# Side-chain substitutions in a minibinder against a Vibrio DUF6795 protein

A binder that covers a β-sheet surface must match its hydrophobic side chains while compensating the polar groups it screens from water. The site on this DUF6795 domain-containing protein from Vibrio poses that problem, mixing aliphatic, aromatic and charged residues across strands and their flanking loops.

Target sequence: MFNFFKPYKIMVSPSISGVVLKQGEPVANMEISLLAGLNDYYDRTTATDNNGYFHFDEIIHRQWFKPSSINTNLIGIEINANFNGNKVLLWSSHTGLDLHDYVLDNLNNLECDIDEMAFEYHFKNRVVPKGRSHTVFGVCRLKGYEEKVLREDL

Starting 94-residue minibinder: DEALRRALGQKLLRRLKRGVRNRAASGRPPNPLREREINRLLDALEREGQSEDTADEDVARVIFLAQIRIPLKDFFRVVKSANEAGFPIDFDAQ

Structure prediction before any mutation:
Amino acid sequence: MFNFFKPYKIMVSPSISGVVLKQGEPVANMEISLLAGLNDYYDRTTATDNNGYFHFDEIIHRQWFKPSSINTNLIGIEINANFNGNKVLLWSSHTGLDLHDYVLDNLNNLECDIDEMAFEYHFKNRVVPKGRSHTVFGVCRLKGYEEKVLREDL
Amino acid sequence: DEALRRALGQKLLRRLKRGVRNRAASGRPPNPLREREINRLLDALEREGQSEDTADEDVARVIFLAQIRIPLKDFFRVVKSANEAGFPIDFDAQ
């Protein structure tokens, strides 16, 4: 309850669950790092269990003042697997103050093979019709995208 | 103040360039075509003042093109510099 004096709550990360594979086989005890926040960041670290699963609790940012609409407000989420000193990007997303369904629907059940190529996933912009697609980049298999791109659009 | 705005814009461009370099070092293979395009735009913005309105649109475009190429820690610094330089960006509407 030590944050109950800060009236404005902003979810900067939902709870996150997923499985890490290597060439189709689960990888136990792999370090997974989460970096997420609003214009700044919280970081968290966990490890995969014996079946390759990992989990992070949601992150709620609290502040004294309402976020100003005249400033840039960035919620960013970045998830990396650390395999033998090498980082593999599982997820990278950038949104405004709302996380959107494509973030919420995909972060609860990630399936990530660290030997796969990274793809740029494009999701329909539901804020502005015909606006720029929302983008997630990483190696995990996602759902609900309009386009999955490797070379041509990168 | 014009001089202050210009100095903040140059700081923003330098942080974008640093972020692009740091992405390459983060173990993610770069896409050479996208990196060349981003670097060309950054160099053009650095060399030439388009009209004030055109320059602002080009900076926003570069930021959107670079967001997935820059480690998030560096990108938060870019956003801070954009706010200081008076370039608010709506990540949901663009």

All structures and outcomes here are computed, and none has been tested experimentally. Each variant is made from, and compared with, the best design so far, called the template.

## S26W, L72E and K73F

Together, S26W, L72E and K73F are predicted to impair binding severely. In the template's fourth helix, Leu72 rests against target Leu35, Gly76, Ile77 and Glu78, and Lys73 against target Leu35 and Tyr41, while loop residue Ser26 only grazes the target. The variant cannot be placed reliably. A carboxylate beside target Glu78 is a plausible cause, but the substitutions are not separated.

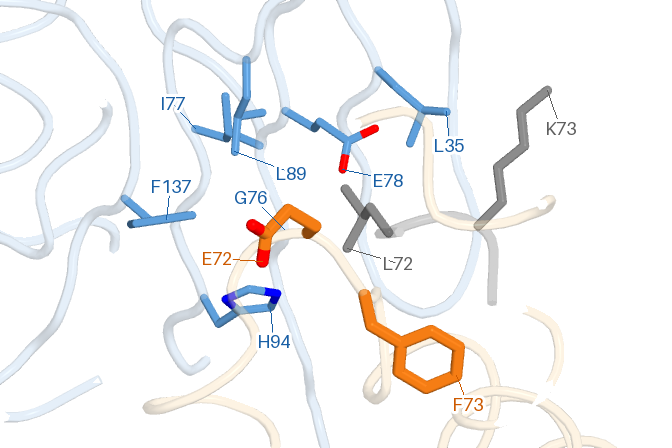
L72E and K73F are overlaid on the template pose, with old side chains gray, new ones orange and target residues, including Leu35 and Glu78, blue. Only one of the repeated predictions is pictured each time, with dashes for its possible hydrogen bonds; the text counts only contacts that most of the models share.

## R23F, R28Y and P71R

The calculation strongly disfavors the loop substitutions R23F, R28Y and P71R. Binder Arg23 originally has no stable contact, Arg28 lies against target Leu89, and Pro71 brushes target Glu78. No dependable pose emerges for the variant. Losing proline may loosen the approach to helix 4, although any of the three changes could be responsible.

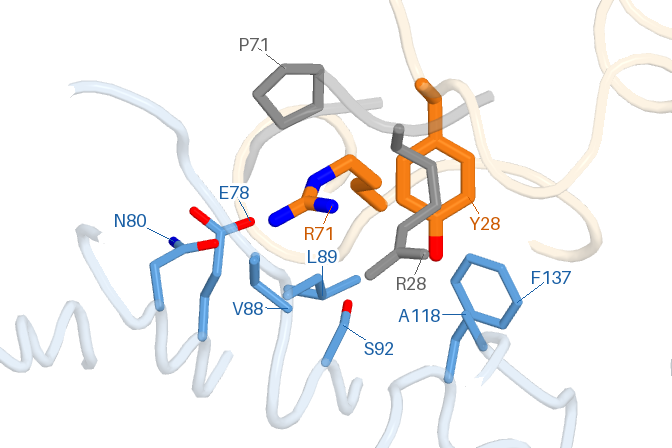
R28Y and P71R are overlaid on the template pose near target Glu78 and Leu89.

## F91W, D92Y and A93Y

Combining F91W, D92Y and A93Y leaves predicted binding essentially unchanged, and the template is retained. The binder gives up Phe91 packing on target Thr72, Leu74 and Thr95, and Asp92 hydrogen bonds to target Gly96, His100 and Asn125. In a shifted pose, its Tyr93 covers target Leu74 and His94, and its Tyr92 meets target Arg132. The new aromatic packing may offset the losses.

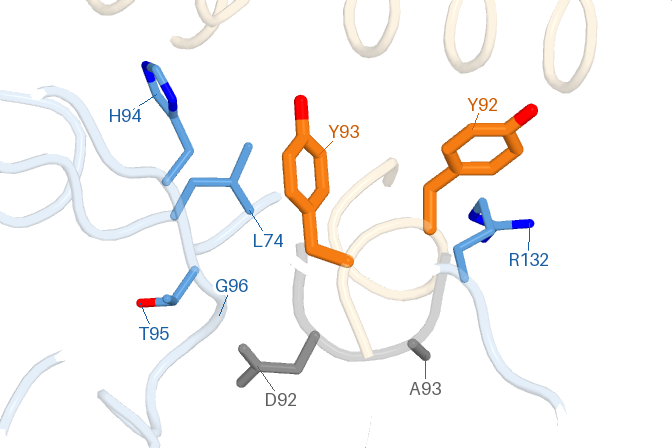
D92Y and A93Y appear near target Leu74, His94 and Arg132, with the template overlaid on the new pose.

## F76K

F76K gives a far poorer predicted binder. Phe76, in helix 4, spans target Gly37, Asn39, Asp40, Tyr41 and Leu74, whereas the lysine variant has no reliable placement. Glycine probably leaves a flat opening on the strand that suits a ring better than a flexible, charged chain.

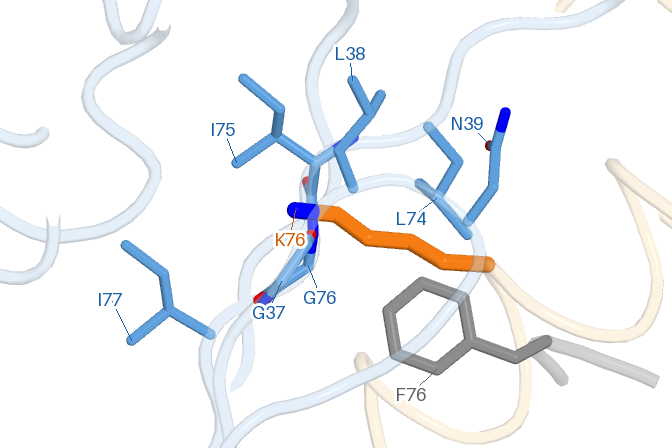
F76K is overlaid on the template pose near target Gly37, Asn39 and Leu74.

## L72F

L72F is expected to reduce affinity. Binder Leu72 fits against target Leu35 and Gly76 through Glu78, with a backbone hydrogen bond to the glutamate. Phenylalanine leaves the pose uncertain, suggesting that shape matters here as well as hydrophobicity.

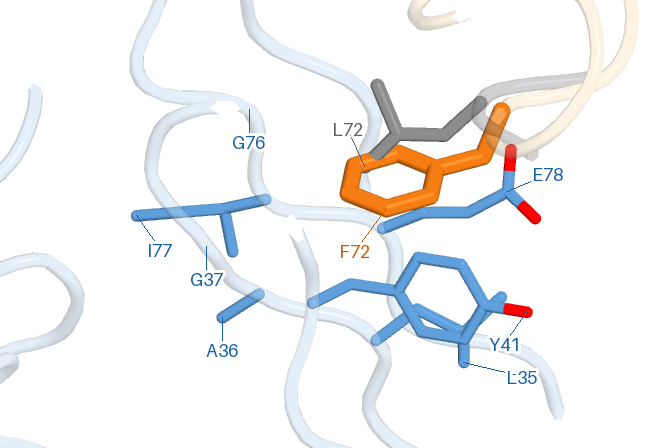
L72F is shown with target Leu35, Gly76, Ile77 and Glu78.

## F76S

F76S is predicted to diminish binding. Serine trades the ring's broad packing for a hydrogen bond to target Tyr41, the pose shifts, and binder Gln67 loses target His94. As with lysine, a polar group seems a poor replacement for aromatic surface.

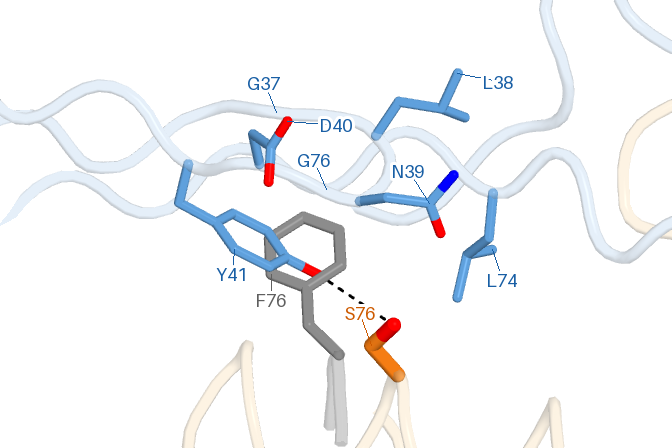
F76S is shown with target Gly37, Tyr41 and Leu74.

## R34Q

The calculation favors R34Q, which becomes the template. In helix 2, Arg34 leans on target Leu154, whereas glutamine only skims target Glu120 and Arg151. Elsewhere, binder Arg28 gains a hydrogen bond to target Ser92 and binder Pro29 meets target Ala118 and Phe137, although binder Asp92 loses target Asn125 and Val127. Removing positive charge near target Arg151 may help the neighboring binder loop settle.

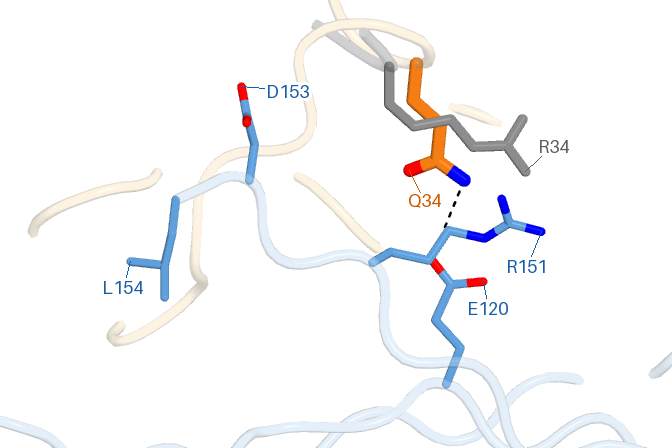
R34Q is shown with target Glu120, Arg151 and Leu154.

## G27H, I68P and P88V

The variant carrying G27H, I68P and P88V is a better predicted binder, and all three are carried forward. Loop residue His27 reaches target Met117, which glycine did not. In helix 3, Ile68 contacts target Glu120 and Thr135, whereas Pro68 contacts target Glu120 and Phe137 and accepts a backbone hydrogen bond from target Ser92. Binder Val88 preserves a loop contact with target Asn71.

These gains apparently outweigh the separation of binder Arg28 from target Glu78, Leu89 and Ser92, but no single substitution can be credited.

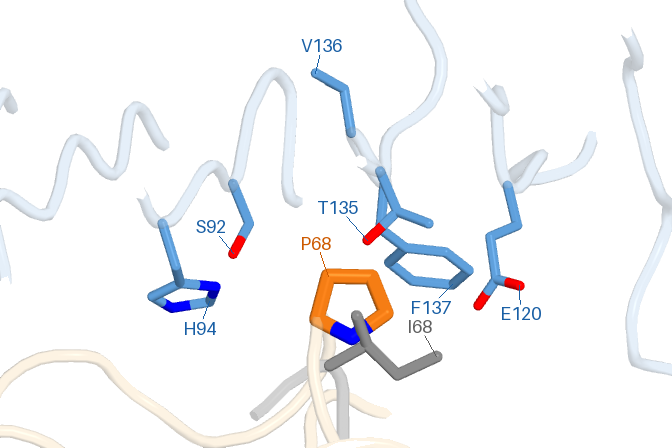
I68P is shown with target Ser92, Glu120, Thr135 and Phe137.

## R69K, L72M and F87Y

R69K, L72M and F87Y are jointly predicted to impair binding. Arg69, in helix 3, lies against target Phe137, while lysine instead forms a salt bridge with target Asp153 close to the like-charged Arg151. Binder Met72 keeps leucine's contacts and adds target His94, and binder Tyr87 keeps the backbone hydrogen bond to target Thr72. The pose shifts, costing packing on target Met117, Glu120 and Asn71. Both this displacement and charge repulsion could contribute.

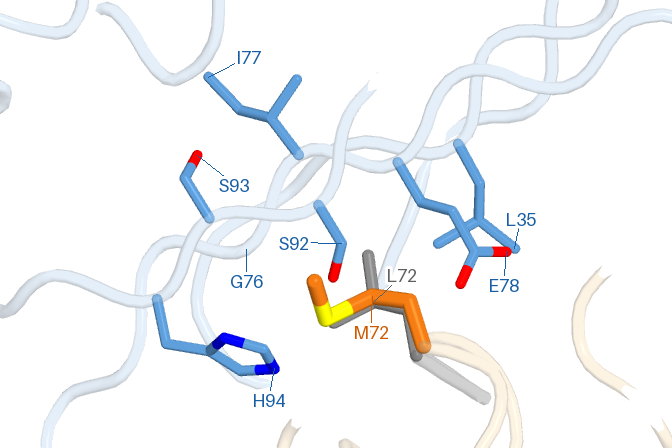
L72M is shown with target Leu35, Glu78 and His94.

## G19I

G19I yields a poorer predicted binder. Neither residue at this helix 1 position contacts the target consistently. Binder Gln67 gains a hydrogen bond to target His94, but His27, Pro68 and Arg69 lose target Met117, Glu120 and Phe137, respectively. The added bulk may act indirectly, through the binder's own packing.

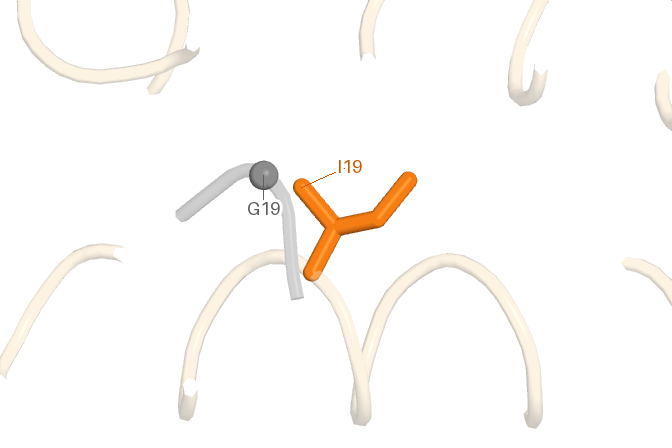
G19I is shown with no target residue close enough to draw.

## N83S

Affinity is expected to fall with N83S. Asn83, in helix 4, sits against target Asn71 and Thr72 and hydrogen-bonds to the threonine's backbone. Serine scarcely touches that threonine and is probably too short. Binder Asp92 gains hydrogen bonds to the backbone of target Leu97 and Asp98, but packing on target Met117, Glu120 and Phe137 is lost.

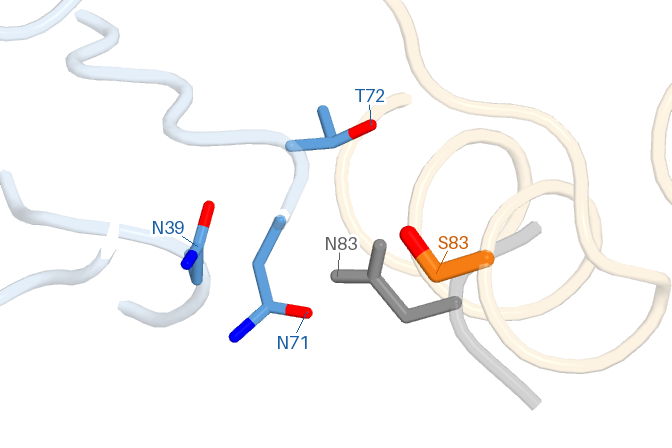
N83S is shown with target Asn39, Asn71 and Thr72.

## S26N

S26N is disfavored by the calculation. In this template, Ser26 has no persistent target contact. Asparagine grazes target Leu89 while the adjacent binder His27 loses target Met117, perhaps because the loop rearranges.

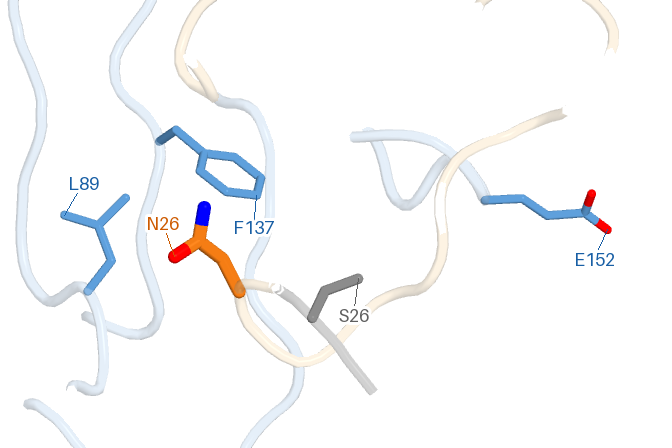
S26N is shown with target Leu89, Phe137 and Glu152.

## V62L

V62L is predicted to boost binding and joins the template. Neither valine nor leucine at this helix 3 position engages the target steadily, so direct contacts do not explain the result. Binder Ala24, Arg28 and Gln67 gain packing on target Phe137, Phe119 and His94, respectively, while binder Val88 loses target Asn71. Leucine may adjust how the binder's fold presents these residues.

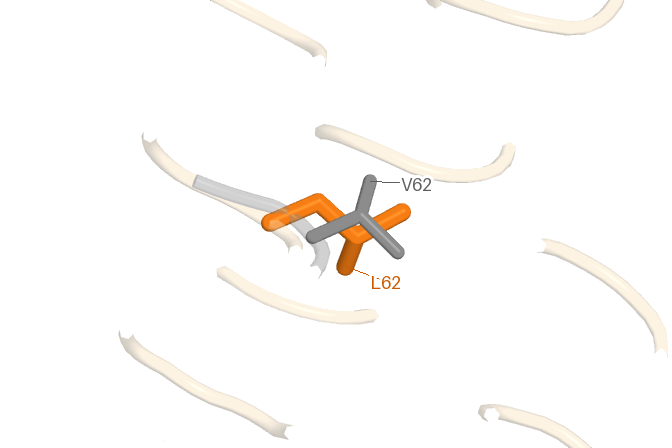
V62L is shown with no target residue close enough to draw.

## L72R

L72R is expected to reduce affinity sharply. Leucine's fit against target Leu35, Gly76, Ile77 and Glu78 gives way to an unresolved pose. Although arginine could in principle pair with the glutamate, this patch seems to require a compact, nonpolar side chain.

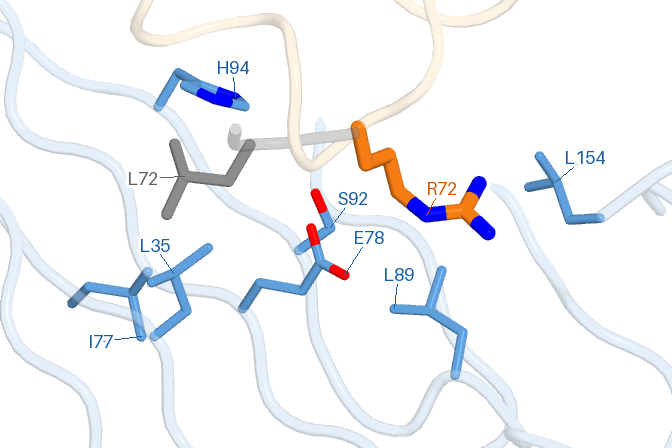
L72R is shown with target Leu35, Ile77 and Glu78.

## A25S, L65H and F75I

With A25S, L65H and F75I, the design is a much poorer predicted binder. Phe75, in helix 4, bridges target Leu74 and His94, but isoleucine retains only Leu74. Binder Ser25 loses alanine's light touch on target Phe137, and position 65 in helix 3 has no stable target contact either way. The pose shifts, and binder residues 24, 27 and 28 lose their packing. Reduced aromatic coverage or a disturbed helix 3 could each contribute.

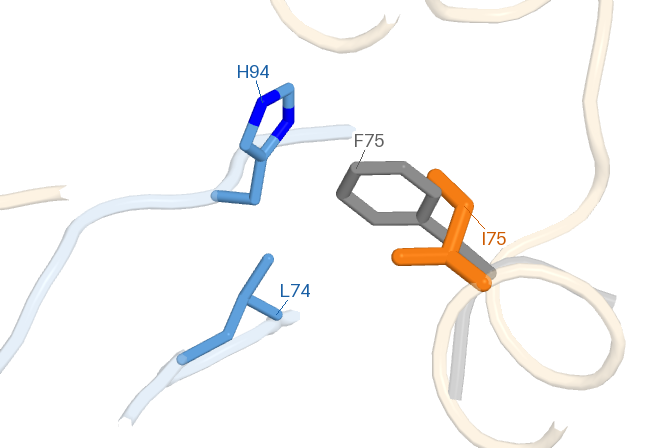
F75I is shown with target Leu74 and His94.

## The resulting design

The best design carries G27H, R34Q, V62L, I68P and P88V. It is a far better predicted binder than the start, with a confidently modelled interface.

Final sequence: DEALRRALGQKLLRRLKRGVRNRAASHRPPNPLQEREINRLLDALEREGQSEDTADEDVARLIFLAQPRIPLKDFFRVVKSANEAGFVIDFDAQ

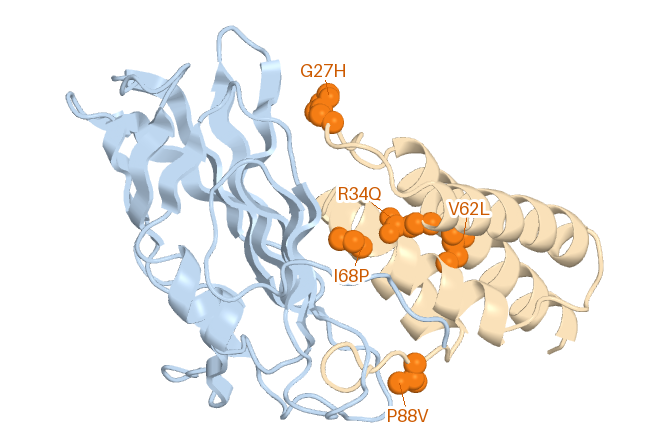
The final complex shows the target in pale blue and the binder in pale orange, with substituted side chains as orange spheres.

## What the target wants from a binder

The predictions favor an interface centered on binder helix 4. They prefer leucine at position 72 against target Leu35 and Gly76, phenylalanine at 76 over target Gly37 and Tyr41, and asparagine at 83 to reach the backbone of target Thr72. Binder Phe75 also appears worth keeping, although it is replaced only in combination. Binder positions 91 to 93 tolerate an alternative, aromatic arrangement.

The predicted gains arise outside helix 4, from neutral glutamine at 34, leucine at 62, and His27, Pro68 and Val88 as a set. Each accompanies new packing by binder residues 24 to 29 on the target surface around Met117, Phe119 and Phe137. The calculation disfavors charge or an aromatic ring at binder position 72, lysine or serine at 76, a shorter side chain at 83, asparagine at 26 and isoleucine's bulk at 19.